Tuning a minibinder against a bacterial prolyl isomerase

The target is a peptidyl-prolyl cis-trans isomerase from Bacillota.

Target sequence: MKHPIAKIHTAKGVITVELYPEYAPNTVNSFLWAAREKMYEHRLIKRIVPGFVLQPSYCFFDDKRCDFMLEGEFAANGVENGLKFEKGVVAMAGDGAKEAHGCEFFITLSDEAGERLQGKYAAFGKVIGGYEEVERLEQVETQEVFPEGMGAAKVHQPLQDEYMEKVEVETFGADYPQPQIKYWCK

Starting binder, the first reference: MSEEEELYLILLDWVEDAIELQKKRGIKKPKSLEELKGFFYENGFMVPSKNFKKIMEVMWEIYKKLTS

The two are predicted to dock like this:
Amino acid sequence: MKHPIAKIHTAKGVITVELYPEYAPNTVNSFLWAAREKMYEHRLIKRIVPGFVLQPSYCFFDDKRCDFMLEGEFAANGVENGLKFEKGVVAMAGDGAKEAHGCEFFITLSDEAGERLQGKYAAFGKVIGGYEEVERLEQVETQEVFPEGMGAAKVHQPLQDEYMEKVEVETFGADYPQPQIKYWCK
Amino acid sequence: MSEEEELYLILLDWVEDAIELQKKRGIKKPKSLEELKGFFYENGFMVPSKNFKKIMEVMWEIYKKLTS
Repeated sequence: MKHPIAKIHTAKGVITVELYPEYAPNTVNSFLWAAREKMYEHRLIKRIVPGFVLQPSYCFFDDKRCDFMLEGEFAANGVENGLKFEKGVVAMAGDGAKEAHGCEFFITLSDEAGERLQGKYAAFGKVIGGYEEVERLEQVETQEVFPEGMGAAKVHQPLQDEYMEKVEVETFGADYPQPQIKYWCK
Repeated sequence: MSEEEELYLILLDWVEDAIELQKKRGIKKPKSLEELKGFFYENGFMVPSKNFKKIMEVMWEIYKKLTS
């Protein structure tokens, strides 16, 4: 079975991602569902931390259509995930414990970031093309902001708006079901 | 073990890693929950979702206990 391919379109480029359902099947199902339901269309990119992560969907959870949690498909939740966390890995944000968000993904910007996240986040994909756009986004000027709903956590948001415009997916004729949702966030 | 005990052990592991890195890099000891959040955000430890505030409150209590 061919791995699904996702193309993350920004205003200035395309990031191509290979998905690994064998390591995180429900997480991949959730990402593909979100793409099919157009959850990633014209979304402001709200968090870029050079040397750590690019997080295009940060604070996405205030859209109730996609604000749900999954059981984490990683070692800290008892799931062996064979995707090595290195630079350019795609994973879901989480609660820091045993859960993954259903839609909010990030891309690692260094191997050091991957080492700290290994076994603690649901890695489900790898960047295989468009690294120049990832690098461009890593270098944009940012400001510190305090997003509502996340307490006093500071984030580094681009000074000039950057957008994820859409995510296109190719599944090569394979069916990927809707995710098994642990709970909807309130 | 219970879910509550498992959660505690996960959060303890994060806090112990934070303390180790703080010593290794010579980073000032955070004196508040907000400073601990800043450390985690700036030093590549967490990619938070909606439940982050609750988890950080628990980790802050653990941090205070281990560094008092």

Nothing here comes from binding measurements; every structure and outcome is a computed prediction.

Does a candidate with the binder swaps Glu6 to Tyr, Leu21 to Lys, Glu34 to Met and Tyr41 to Lys bind more or less avidly than the reference?

Result: Far less avidly, by prediction. In the reference, Glu6 forms a salt bridge with target Lys98, while Glu34 and Tyr41 rest on target Ala152 and Ala153. Losing the charge pair may hurt, but the candidate has no reliable pose to check.

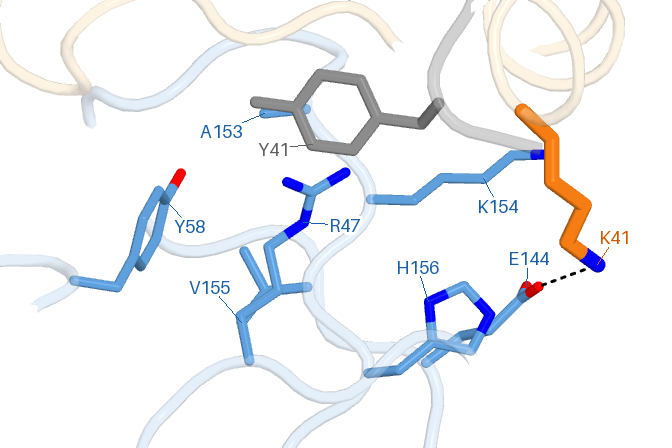
Tyr41 to Lys near target Ala153 and Lys154, with the old side chain gray, the new one orange and target residues blue. Here and below, any dashes link polar atoms that lie close in one sampled model; a bond that most other predictions lack is treated as absent in the text.

Suppose we swap Glu34 to Gln, Pro48 to Asn and Ser49 to Asp. Is that an upgrade?

Result: No, a predicted downgrade, and the pose is uncertain. The original Ser49, in the binder's central loop, hydrogen-bonds to target Gly94 and touches His101. A charged aspartate may suit that close fit poorly.

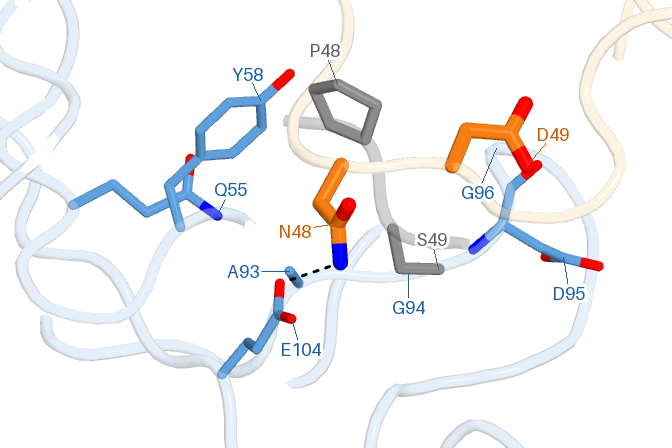
Pro48 to Asn and Ser49 to Asp, with target Gln55, Gly94 and Asp95.

True or false: Leu21 to Ala, Arg25 to Tyr, Tyr41 to Glu and Phe52 to Tyr together cost some binding.

Result: True, binding is predicted to drop. No dependable pose emerges, but the swaps remove the arginine that pairs with target Glu112 and the ring that covers target Ala153. Either could matter.

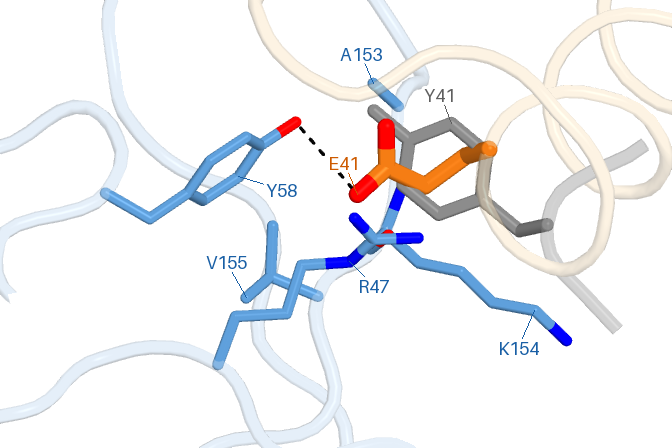
Tyr41 to Glu, with target Arg47, Ala153 and Lys154.

If built, would a candidate with Ile10 to Thr, Tyr41 to Phe and Phe45 to Pro beat the reference?

Result: Most likely, yes, and it becomes the reference. The pose shifts. Whereas Phe45 lay against target Arg116, Pro45 sits in a pocket of target Phe52, Ala93, Phe106, Leu117 and Tyr121, previously occupied by binder Val47, and makes a backbone hydrogen bond with target Gly94. A compact, nonpolar ring plausibly suits this hollow, though the swaps are not tested separately. Position 41 moves from target Ala153 to Met150, and Thr10 keeps target Ala97 but loses Lys98.

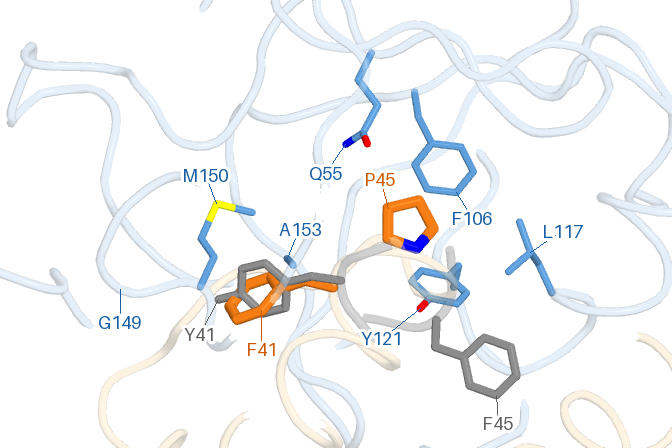
Phe45 to Pro and Tyr41 to Phe, the old binder laid onto the new pose, with target Phe106, Tyr121 and Met150.

Following Asn43 to Tyr, Met46 to Ile and Asn51 to Arg, how does the binder compare?

Result: It is predicted to bind worse. Position 43 keeps its backbone bond to target Arg116, and position 46 stays on target Asp95 and Gly96. Arg51 gains a salt bridge with target Glu99 but also nears the like-charged Lys182. With gains and losses elsewhere too, the contacts offer no clear cause.

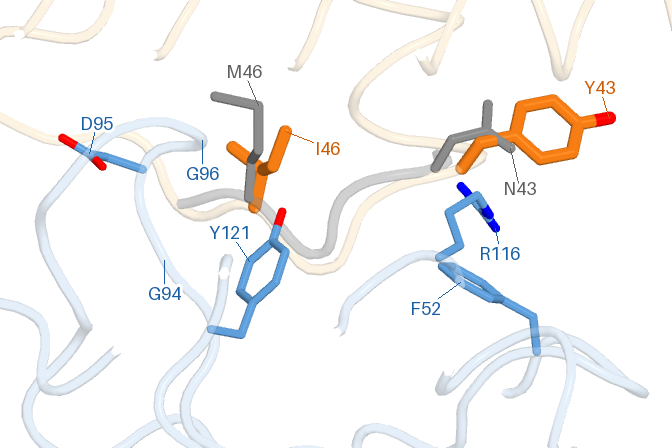
Met46 to Ile and Asn43 to Tyr, with target Asp95, Gly96 and Arg116.

Do Asn43 to Glu and Pro45 to Trp make the binder hold on more or less avidly?

Result: Much less avidly, the prediction says, with no trustworthy pose. Tryptophan is probably too bulky for the pocket that proline fills, although Glu43 may contribute.

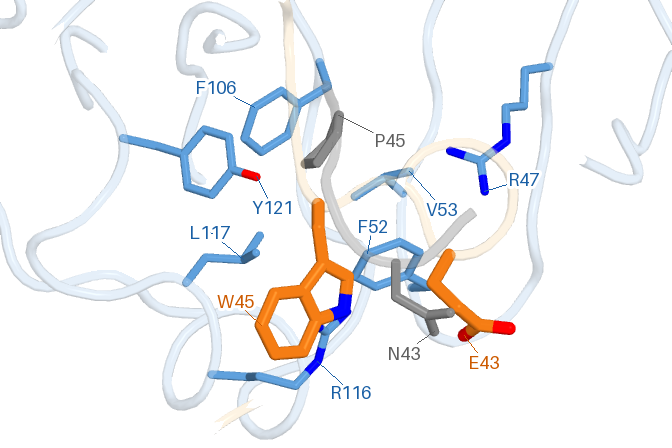
Pro45 to Trp and Asn43 to Glu, laid onto the reference pose, with target Phe52, Phe106 and Arg116.

Suppose Glu6 goes to Lys, Leu7 to Arg, Glu42 to Gly and Phe52 to Lys. Would binding improve?

Result: No, a steep downgrade is predicted, and the binder's placement is unresolved. Positive charges at 6 and 7 may repel target Lys98, formerly the partner of Glu6. Glycine also removes the Glu42 side chain, which touches target Ala153 and Lys154 and hydrogen-bonds to the latter's backbone.

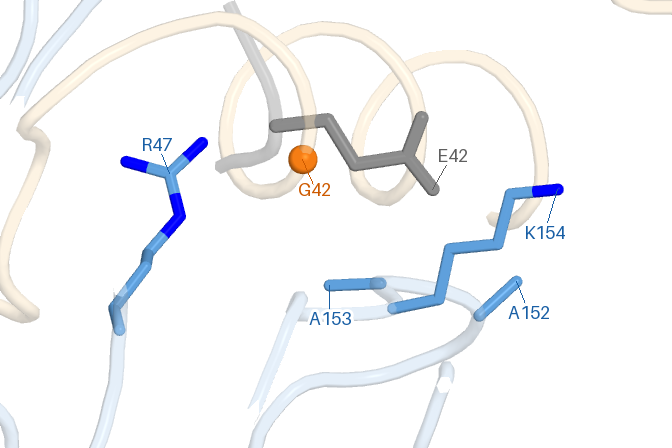
Glu42 to Gly, with target Arg47, Ala153 and Lys154.

True or false: Asn43 to Ser, Gly44 to Phe and Pro45 to Tyr weaken binding.

Result: True, as modelled. Ser43 keeps the backbone bond to target Arg116, and Phe44 leans on that residue. Tyr45 hydrogen-bonds to target Gln55 and Glu104, but gives up proline's packing on target Phe52, Leu117 and Tyr121 and its bond with Gly94. The new polar contacts seem not to repay that lost fit.

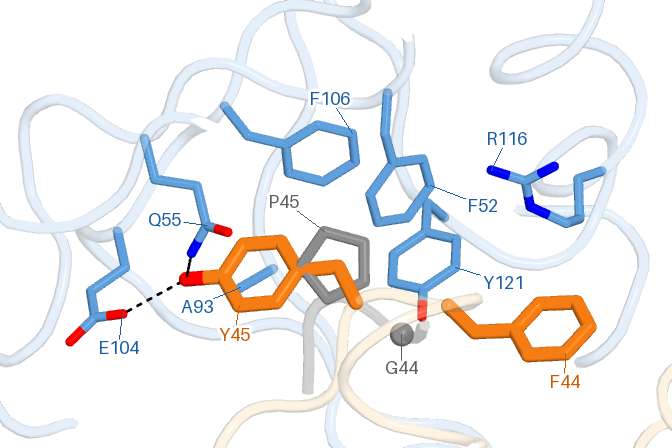
Pro45 to Tyr and Gly44 to Phe, with target Gln55, Glu104, Phe106 and Arg116.

Would a candidate carrying Gly44 to Tyr and Lys50 to Glu outdo the reference?

Result: Most likely, yes, by a wide predicted margin, so both swaps carry forward. Their own contacts explain little: Tyr44 only grazes the target around Phe52 and Arg116, and Glu50 meets target Tyr183 as lysine did. Nearby, binder Val47 gains packing on target Ala93 and Gly94, and binder Pro48 on target Phe61, although binder Asp17 loses its salt bridge with target Lys120. Replacing a flexible glycine may help settle the loop.

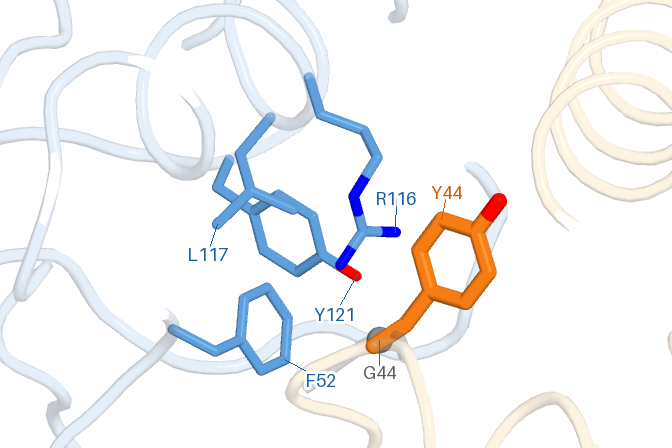
Gly44 to Tyr, with target Phe52, Arg116, Leu117 and Tyr121.

After Leu7 to Asp, Asp13 to His, Glu50 to Arg and Phe52 to Tyr, where does the binder stand?

Result: Its predicted binding is far worse. His13 loses the salt bridge with target Lys120, though binder Asp17 regains one. Asp7 takes over target Lys98 from binder Glu6, Arg50 adds a hydrogen bond to the backbone of target Trp184, and Tyr52 stays marginal. These trades do not readily explain so large a fall.

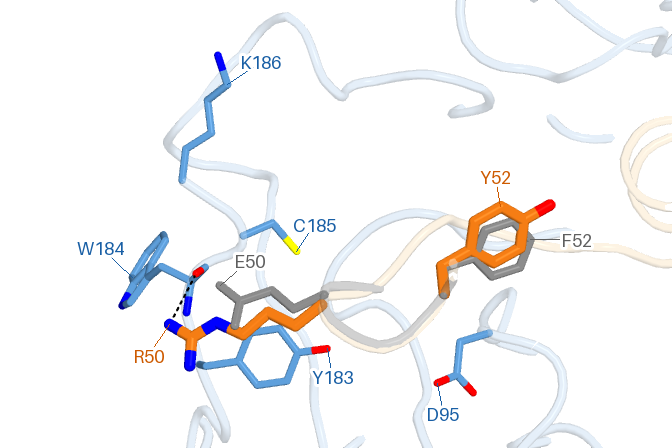
Glu50 to Arg and Phe52 to Tyr, with target Asp95, Tyr183 and Trp184.

With Thr10 to Ile, Leu11 to Ala, Lys37 to Val and Pro48 to Arg, is binding more or less avid?

Result: More avid, by prediction, and this candidate becomes the reference. Arg48 keeps proline's contact with target Phe61, reaches Gly149 and forms a salt bridge with Asp62, a natural use for a long, positively tipped side chain. Ile10 recovers packing on target Lys98, Val37 stays on target Met150 and Gly151, and Ala11 gives up only faint contacts. The credit belongs to the set.

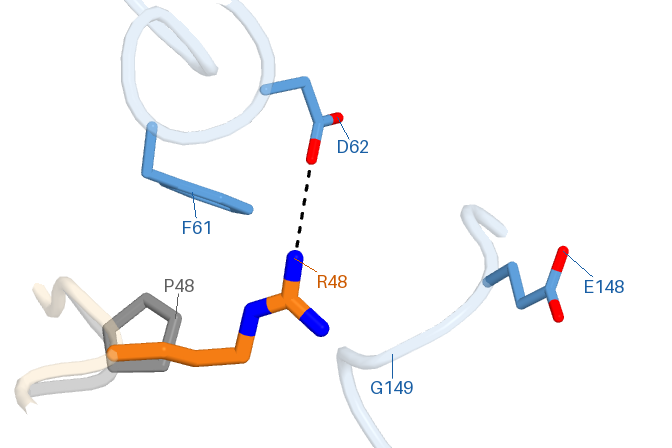
Pro48 to Arg, with target Phe61, Asp62 and Gly149.

Suppose we swap Val37 to Lys and Glu50 to Arg. Is that a step up?

Result: No, the prediction is more of a wash, and the reference stays. Both positions keep their partners: target Met150 and Gly151 for 37, and target Tyr183 for 50. Position 50 hydrogen-bonds through its backbone, which may be why reversing its charge is tolerated here.

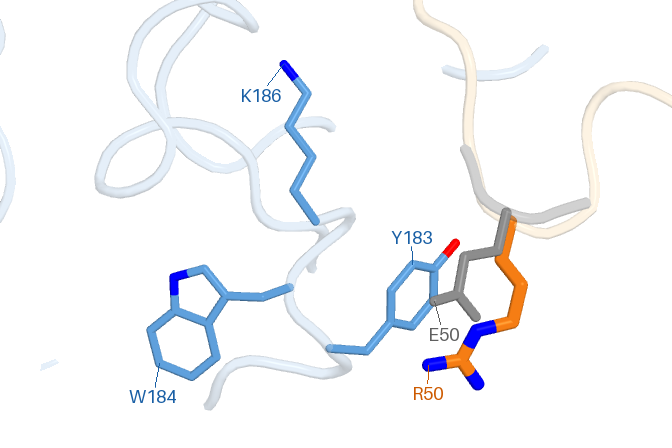
Glu50 to Arg, with target Tyr183, Trp184 and Lys186.

True or false: Glu6 to Gln, Trp14 to Asn, Leu21 to Trp and Tyr44 to Leu give up some binding.

Result: True, and the predicted loss is large. Asn14 still hydrogen-bonds to target Gly96 but lacks tryptophan's broad packing on Gly96, Lys120 and Tyr121. Gln6 reduces the salt bridge with target Lys98 to a hydrogen bond. Trp21 and Leu44 both touch target Arg116, yet binder Arg25 loses its salt bridge and Pro45 some pocket contacts. The missing Trp14 ring is one plausible cause among several.

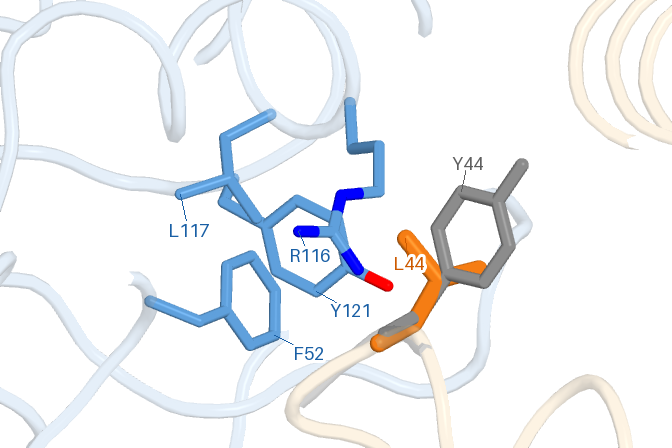
Tyr44 to Leu, with target Phe52, Arg116 and Tyr121.

If made, would a binder with Ile10 to Val, Leu21 to Phe, Glu42 to Tyr and Glu50 to Arg beat the reference?

Result: Probably not; it is expected to fall short. Tyr42 reaches target His156 but loses Ala153 and the hydrogen bond to the Lys154 backbone. The shorter Val10 no longer touches target Lys98. Phe21 and Arg50 keep the existing partners, so suspicion falls more on 42 and 10.

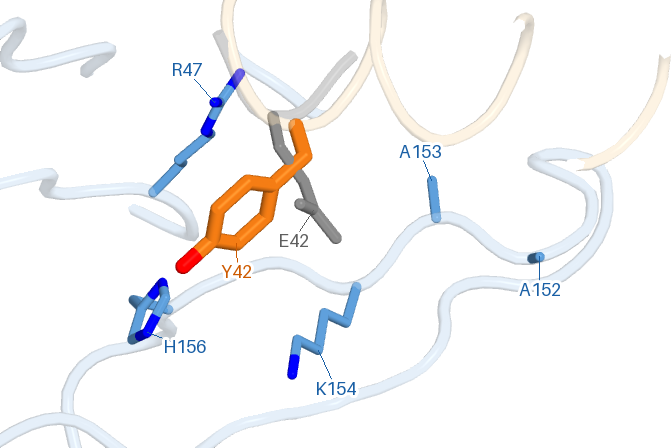
Glu42 to Tyr, with target Ala153, Lys154 and His156.

Following Glu35 to Arg and Glu42 to Asp, how does the binder measure up?

Result: It is predicted to bind comparably, and neither swap is kept. Position 35 only brushes target Ala152 either way. Asp42 loses packing on target Lys154 but preserves the bond to its backbone and the contact with Ala153, suggesting that either acid can serve.

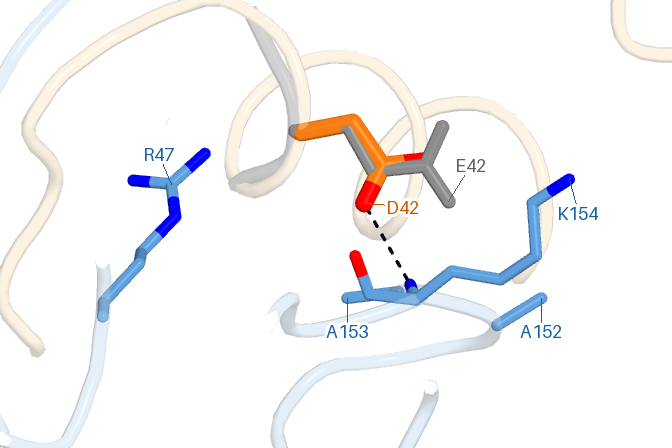
Glu42 to Asp, with target Arg47, Ala153 and Lys154.

The best design overall is the candidate that introduces Arg48. It has a confidently modelled interface and is predicted to bind far better than the starting binder. Its net swaps are Leu11 to Ala, Lys37 to Val, Tyr41 to Phe, Gly44 to Tyr, Phe45 to Pro, Pro48 to Arg and Lys50 to Glu.

Final binder: MSEEEELYLIALDWVEDAIELQKKRGIKKPKSLEELVGFFFENYPMVRSENFKKIMEVMWEIYKKLTS

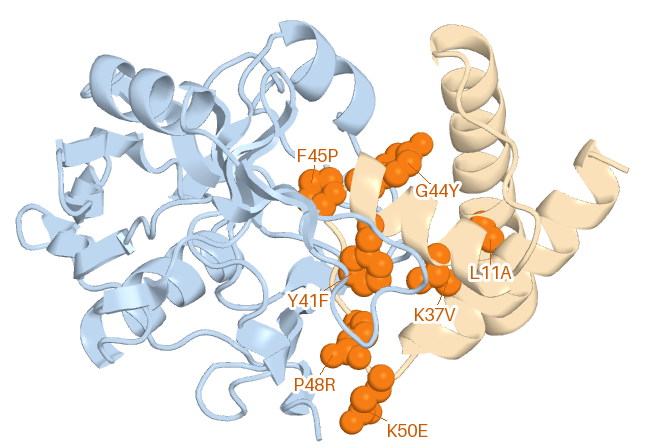
The final complex, with the target pale blue, the binder pale orange and side chains that differ from the start as orange spheres.

What does this target want? With the caution that every candidate combines swaps, the predictions favor a loop that seats Pro45 in the target's Phe52, Phe106 and Tyr121 pocket, with Tyr44 alongside, nonpolar Val47 against target Gly94 and Arg48 reaching target Asp62. On the binder's first helix, they favor Trp14 and Ile10 for packing, acids at 6 and 13 for target Lys98 and Lys120, and Arg25 for target Glu112. On the second, they favor Phe41 against target Met150 and an acid at 42 for the backbone of target Lys154. Positions 35, 37 and 50 look more forgiving. The predictions argue against large aromatics at 45, positive charge facing target Lys98, shrinking Trp14 and removing the acid at 42.